User: How does this starting minibinder sit on its target, an HTH marR-type domain-containing protein?

Target: MENFCRMKELYRIVQQLELAVQQAHGLSVSECLTLCNIKNGTHSASELAENLSQSKSRISKILSGLEKKGLIQRKFDEKDKRKTIFAFTLLGKAKAAEVEQSTVDFPDVQINCKS

Starting design: SFMKFLFKNFKFLQFLRKFGKKLDEFEEIEDELDEEELEEAEAFFEEAIAALLFGFNADEDEVDEDYAYLKNFDYDDFYDAFEEWLAKVKAKRQ

Computed backbone of the complex, before any changes:
Amino acid sequence: MENFCRMKELYRIVQQLELAVQQAHGLSVSECLTLCNIKNGTHSASELAENLSQSKSRISKILSGLEKKGLIQRKFDEKDKRKTIFAFTLLGKAKAAEVEQSTVDFPDVQINCKS
Amino acid sequence: SFMKFLFKNFKFLQFLRKFGKKLDEFEEIEDELDEEELEEAEAFFEEAIAALLFGFNADEDEVDEDYAYLKNFDYDDFYDAFEEWLAKVKAKRQ
């Protein structure tokens, strides 16, 4: 079961990565990437789902969590008022800047595993 | 940068996070599996490893042509296939 052990090691590394991001920023990896996408001009749930390769349902949950944390707020698009977009609060703008400059210690692991 | 690495690899990281729970379920019954079932499980894990290694290296110019078919690997279909297989194996042990 050599490849089972490899899969378990990769899973452990992902768990360590999520913990490190949570400890540094108080956010999940998903939340951090969402804030960075919004900072870089992606403002709708549809665009975020496409950019992060996630379902709309999953993105909606992430956005709701960020909204509850006071980091983002819903707005209507000024050019298309039927379209809901997400913008930073003052706290969210500061958090996004912090996250983008992140220097979280990256696990010292070869992702390119040789057999 | 760290955030660039996360963005590039996010779908692989999400798959690993999700699939890791199924690895725990597999591990609980691993000792009960026959040789053929263990070979089937290893084939799943071999394919997952190959797909992840291709995905992490996809931006490099030196992609091995023998693994180019992994470009269209569907992680959700893979997860569903493994979940169905695991459920079938567990059902045999009732």

Expert: All structures and binding effects here are computed, not measured. The binder's first helix runs along the target, with Phe2, Met3, Leu6 and Phe10 against a largely hydrophobic surface that includes target Leu17, Val29, Leu33 and Cys36. Its far end joins the second helix around target Phe4 and Met7. Each step alters the incumbent, the best design so far.

User: Binder Phe10 touches target Val29, Leu33 and Leu52, while binder Leu23 and Phe45 share target Phe4 and Met7. Characterise the predicted outcome of F10R/L23M/F45D.

Expert: Predicted binding is about unchanged, so the starting design stays. Binder Arg10 hydrogen-bonds to target Asn51 and Ser53, Met23 keeps only target Phe4, and Asp45 bonds to the backbone of target Asn3 and Phe4. These polar contacts may offset the lost packing.

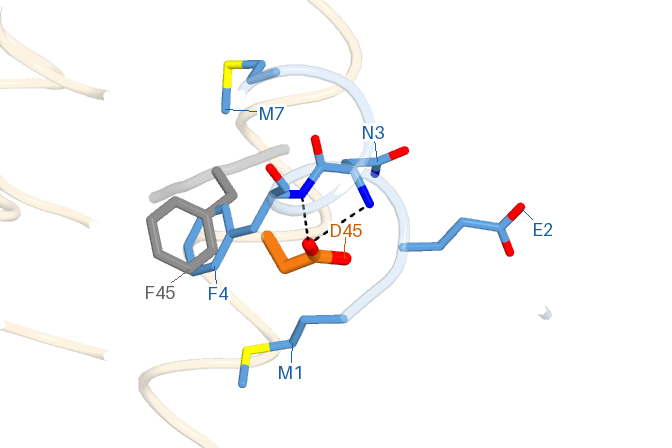
F45D beside target Met1, Asn3, Phe4 and Met7, with the old side chain gray, the new one orange and target residues blue. Each close-up shows one of several predicted models, with close polar atoms joined by dashes; a bond that most other predictions lack is treated as absent in the text.

User: Ala41, in the binder's second helix, grazes target Met1. Does A41M reduce predicted affinity?

Expert: Yes, modelled affinity seems to decrease. The methionine hardly reaches target Met1 either, and binder Phe26 and Phe45 lose that residue, so the added bulk may disturb its neighbours.

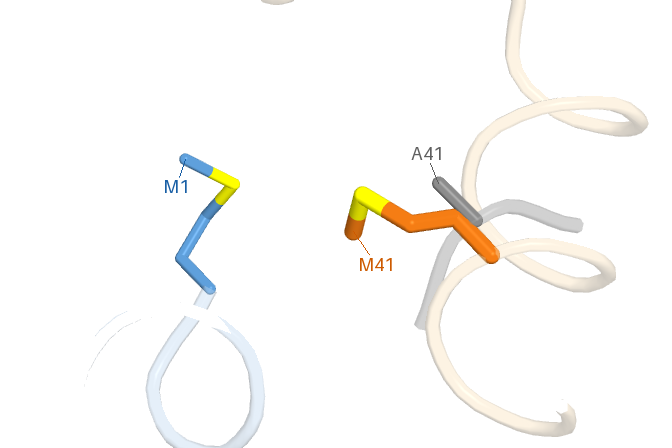
A41M beside target Met1.

User: Binder Phe19 rests on target Met7. Is F19Y predicted to bind more strongly or weakly than the incumbent?

Expert: More weakly, by prediction. The tyrosine still meets target Met7, but binder Phe45 no longer does. A hydroxyl probably suits this greasy cluster poorly.

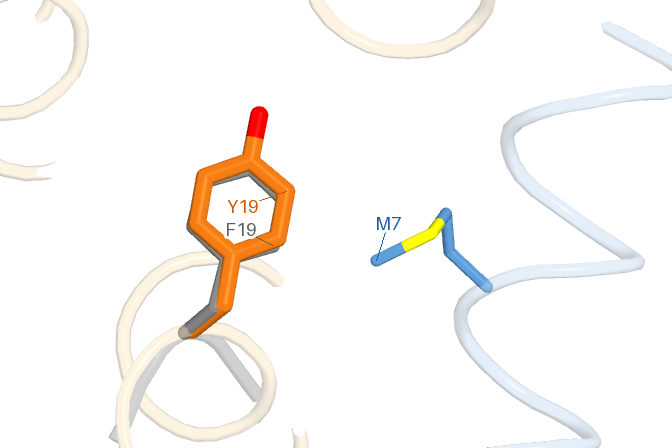
F19Y beside target Met7.

User: Binder Leu6 nestles among target Leu17, Val29 and Leu33. Characterise the outcome of L6W.

Expert: Predicted binding is greatly impaired. The tryptophan reaches target Glu18 and Val21 but leaves Leu33, and binder Phe2 loses target Leu17 and Phe106. The large ring likely crowds that neighbour.

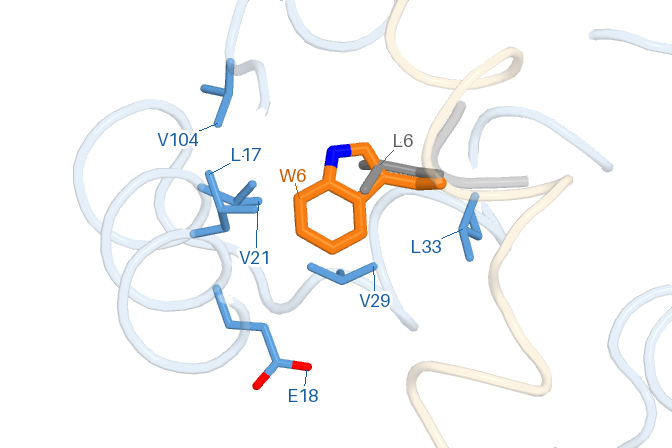
L6W among target Leu17, Glu18, Val21, Val29 and Leu33.

User: Binder Phe7 leans on target Leu52. Does F7Q reduce modelled affinity?

Expert: No, predicted affinity increases, and this becomes the incumbent. The glutamine hydrogen-bonds to target Asn37 and the backbone of target Asn51. An amide seems to suit this polar edge, satisfying groups that a phenyl ring cannot.

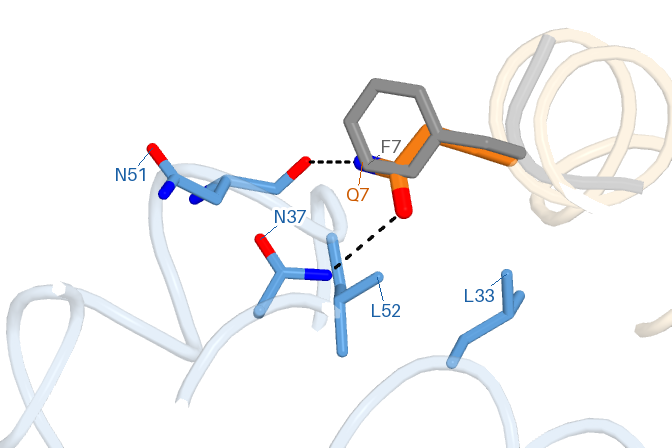
F7Q with target Leu33, Asn37, Asn51 and Leu52.

User: Binder Phe2 contacts target Leu17, Val21, Ser102 and Val104, and binder Leu23 and Phe45 flank target Phe4 and Met7. Is F2M/L23T/F45N expected to be stronger or weaker?

Expert: Weaker, in the prediction. Binder Met2 gains target Phe106 but gives up Leu17 and Ser102. Binder Thr23 hydrogen-bonds to target Lys8, yet both it and Asn45 lose target Met7. Reduced hydrophobic cover is a plausible cause, though no substitution is isolated.

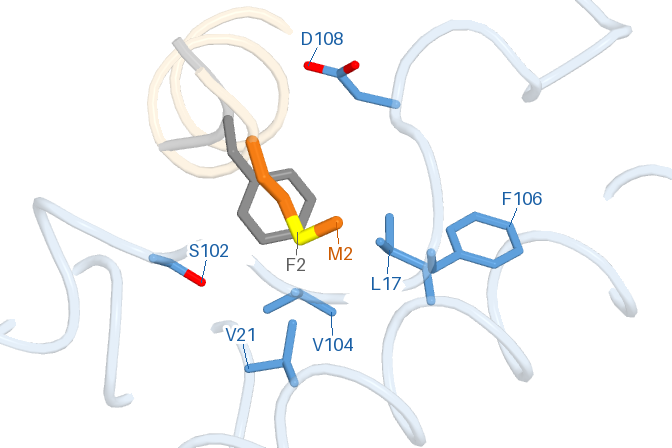
F2M with target Leu17, Val21, Val104 and Phe106.

User: Binder Leu6 touches target Leu17, Val29 and Leu33, while binder Leu23 and Ala48 meet target Met7. How does L6V/L23I/A48W fare?

Expert: Computed binding is greatly impaired. Binder Val6 keeps only target Leu33, and Ile23 preserves the leucine's contacts. Binder Trp48 covers target Met7 and Leu10, while the binder's own Leu52 loses Met7. Crowding there could contribute, but the three effects cannot be separated.

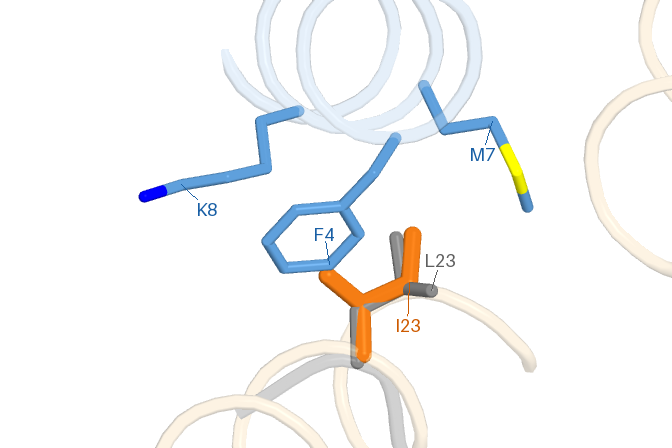
L23I with target Phe4, Met7 and Lys8.

User: Binder Asp24 and Glu27 form salt bridges with target Lys8, and Ile49 lies against target Asn3, Arg6 and Met7. Does D24K/E27D/I49G reduce predicted affinity?

Expert: No, modelled affinity seems steady, and the incumbent stays. Binder Lys24 meets target Tyr11, Asp27 keeps target Phe4, and Gly49 only brushes target Met7. Both salt bridges vanish, suggesting that they are dispensable or that new contacts nearby compensate.

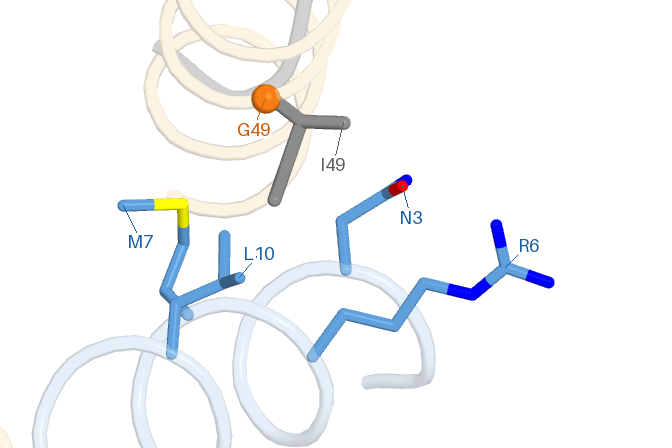
I49G with target Asn3, Arg6, Met7 and Leu10.

User: Binder Met3 touches target Cys32, Cys36 and Val99, Arg17 pairs with target Glu18, and Phe19 meets target Met7. Is M3F/R17T/F19Y predicted to be stronger or weaker?

Expert: Much weaker, as modelled. Binder Phe3 loses target Cys32, Thr17 loses the salt bridge, and Tyr19 stays on target Met7. F19Y is unfavourable alone, and the other changes probably add to its cost.

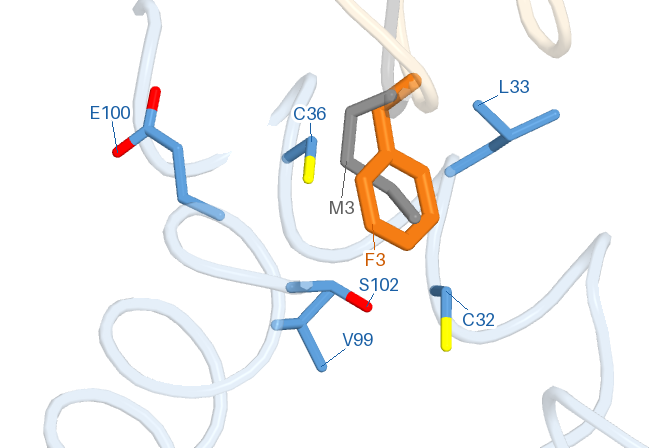
M3F with target Cys32, Cys36 and Val99.

User: Binder Met3 has those same partners, Phe5 now has no steady contact, and Lys21 skims target Tyr11. Characterise the outcome of M3I/F5R/K21P.

Expert: Predicted binding improves, and all three carry forward. Binder Ile3 touches target Cys36, Val99 and Glu100, Arg5 lies against target Phe106, and Pro21 settles on target Tyr11. Binder Leu6 and Asn9 also gain target Phe106. Better cover of these two aromatic rings may explain the shared gain, which comes despite binder Arg17 losing its salt bridge.

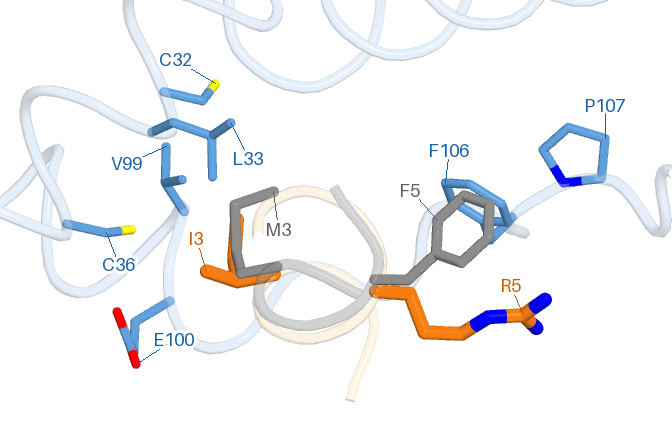
M3I/F5R with target Cys36, Val99, Glu100 and Phe106.

User: Binder Leu6 now contacts target Val29, Leu33 and Phe106, Phe12 has no stable partner, and Glu46 grazes target Asn3. Does L6A/F12H/E46Q reduce expected affinity?

Expert: No, computed affinity increases, making this the incumbent. Binder Ala6 retains target Leu33 and Phe106, while His12 and Gln46 add no contacts. Backbone hydrogen bonds appear from binder Ser1 to target Asp105 and from binder Phe2 to target Val104. The small alanine may let the helix tip settle closer, though it is not tested alone.

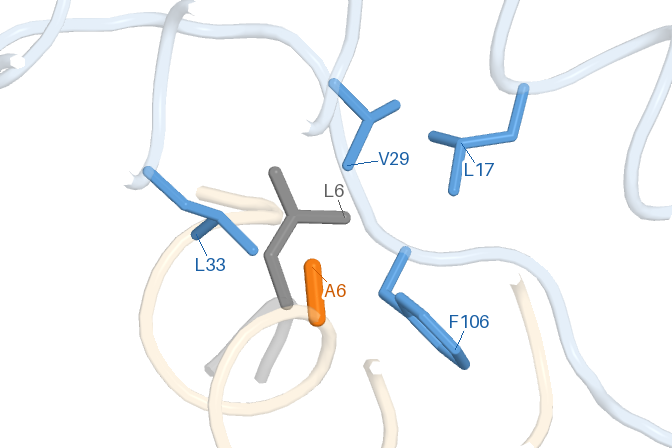
L6A with target Leu17, Val29, Leu33 and Phe106.

User: Binder Phe19 meets target Met7, Pro21 meets target Tyr11, and Phe45 spans target Met1, Asn3, Phe4 and Met7. Is F19I/P21L/F45K modelled as stronger or weaker?

Expert: Far weaker, by prediction. Binder Ile19 holds target Met7, but Leu21 scarcely reaches target Tyr11, and Lys45 keeps only target Phe4. Lost packing may matter, as may charge: the start of a helix, like the target's here, generally suits the earlier aspartate better than lysine.

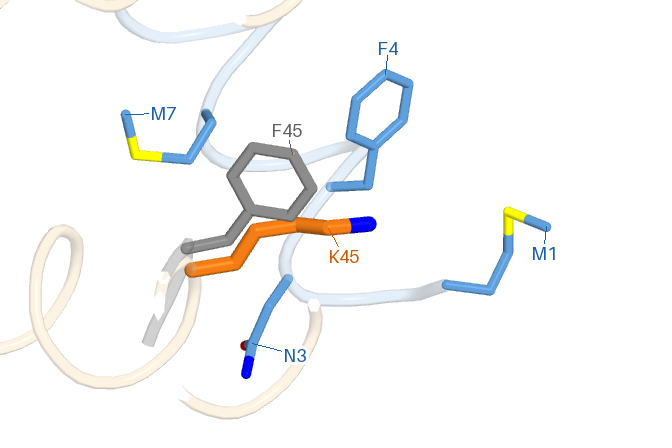
F45K with target Met1, Asn3, Phe4 and Met7.

User: Binder Ser1 bonds to target Asp105, Arg5 rests on target Phe106, and Glu27 contacts target Phe4 and Lys8. What is the outcome of S1N/R5F/E27I?

Expert: Predicted binding is impaired. Binder Asn1 adds hydrogen bonds to the backbone of target Glu100 and Ser102, while Ile27 loses the salt bridge. Binder Phe5 keeps target Phe106, but binder Phe2, Ala6 and Leu13 all lose it. Since losing that bridge is tolerated in an earlier step, uncovering the ring seems the likelier cause.

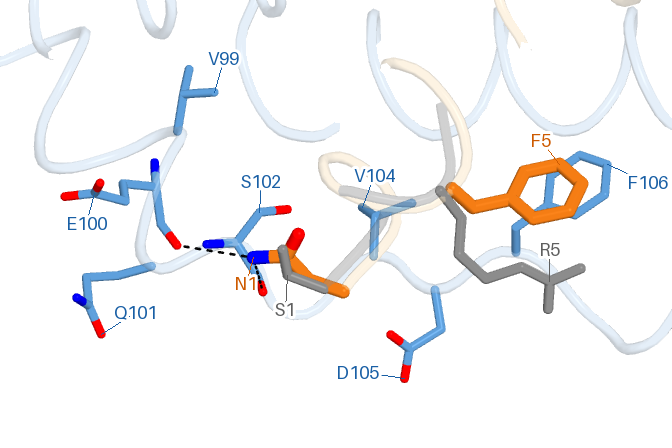
S1N/R5F with target Glu100, Ser102, Asp105 and Phe106.

User: Binder Phe26 touches target Met1 and Phe4. Does F26Y reduce predicted affinity?

Expert: No, computed affinity seems steady, so the incumbent stays. The tyrosine loses target Met1 but keeps Phe4, perhaps the more important partner.

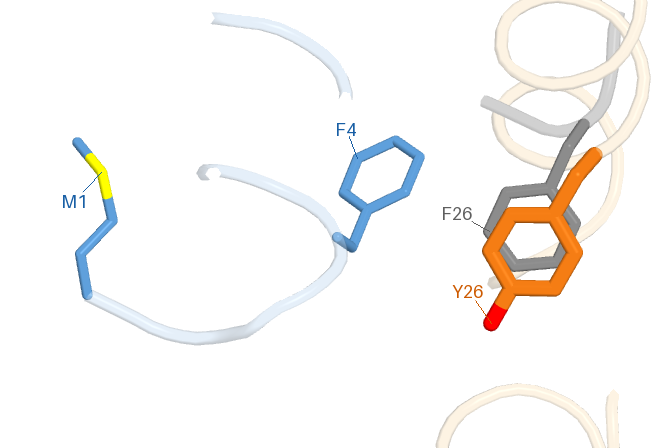
F26Y with target Met1 and Phe4.

User: Binder Gln14 lies against target Gln54. Is Q14W expected to be stronger or weaker?

Expert: Neither: it is predicted about on par and is not kept. The tryptophan adds target Arg58, but binder Ser1 loses its hydrogen bond and Pro21 leaves target Tyr11, possibly cancelling the gain.

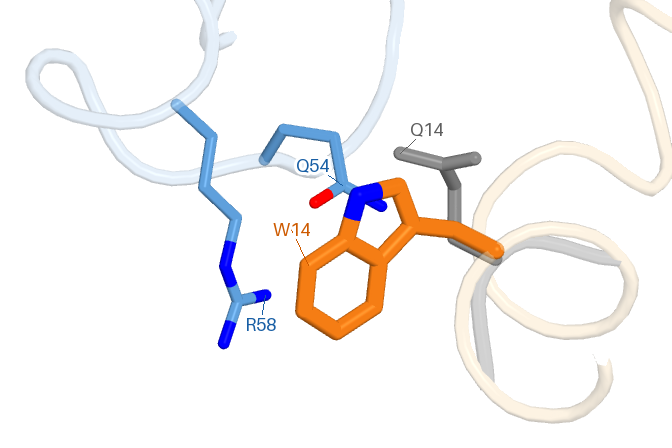
Q14W with target Gln54 and Arg58.

User: Binder Ile3 contacts target Leu33 and Cys36, Leu16 contacts target Leu10 and Val14, and Glu30 brushes target Met1 and Phe4. Characterise the outcome of I3V/L16V/E30A.

Expert: Modelled binding is about unchanged, and the incumbent stays. Binder Val3 touches target Cys36 and Val99, Val16 adds target Tyr11, and Ala30 makes no lasting contact. Smaller aliphatic side chains appear adequate here.

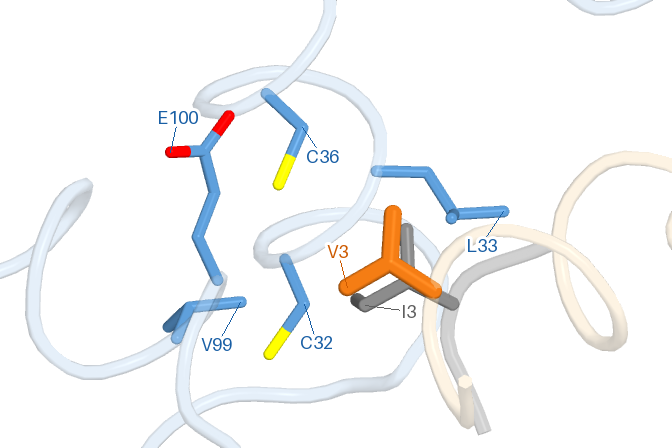
I3V with target Leu33, Cys36 and Val99.

User: Which design comes out best overall?

Expert: The one carrying F7Q, M3I/F5R/K21P and L6A/F12H/E46Q. It is predicted to bind far better than the start, with a confidently modelled interface.

Final design: SFIKRAQKNFKHLQFLRKFGPKLDEFEEIEDELDEEELEEAEAFFQEAIAALLFGFNADEDEVDEDYAYLKNFDYDDFYDAFEEWLAKVKAKRQ

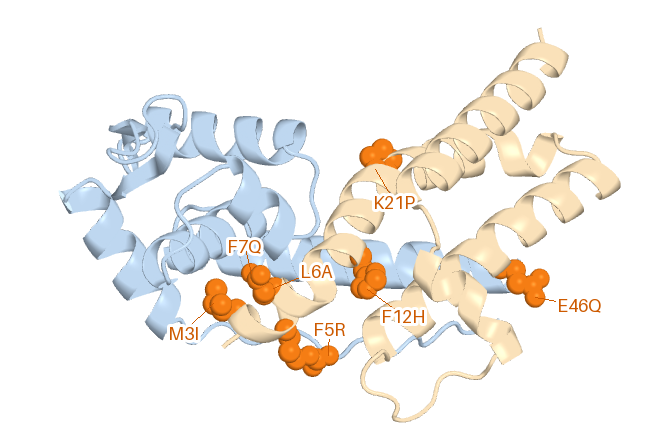
The final complex, with the target pale blue, the binder pale orange and side chains that differ from the start as orange spheres.

User: What does this target want from a binder?

Expert: The predictions favour two hydrophobic patches with polar edges. In one, binder Phe2, an aliphatic residue at position 3 and Phe10 cover the surface around target Leu17, Leu33 and Cys36, while binder Arg5, Ala6 and Leu13 gather around target Phe106. Binder Gln7 hydrogen-bonds at the rim, the only gain traced to a single substitution.

In the other, they favour nonpolar side chains at binder positions 19, 23, 26 and 45 around target Phe4 and Met7, with Pro21 on target Tyr11. Tyrosine at 26 is tolerated, as is aspartate at 45 in one combination.

They disfavour tryptophan at binder position 6, tyrosine at 19 and methionine at 41. Less certainly, because the evidence comes from combined substitutions, they argue against bulk at 48, lysine at 45 and changes that uncover target Phe106.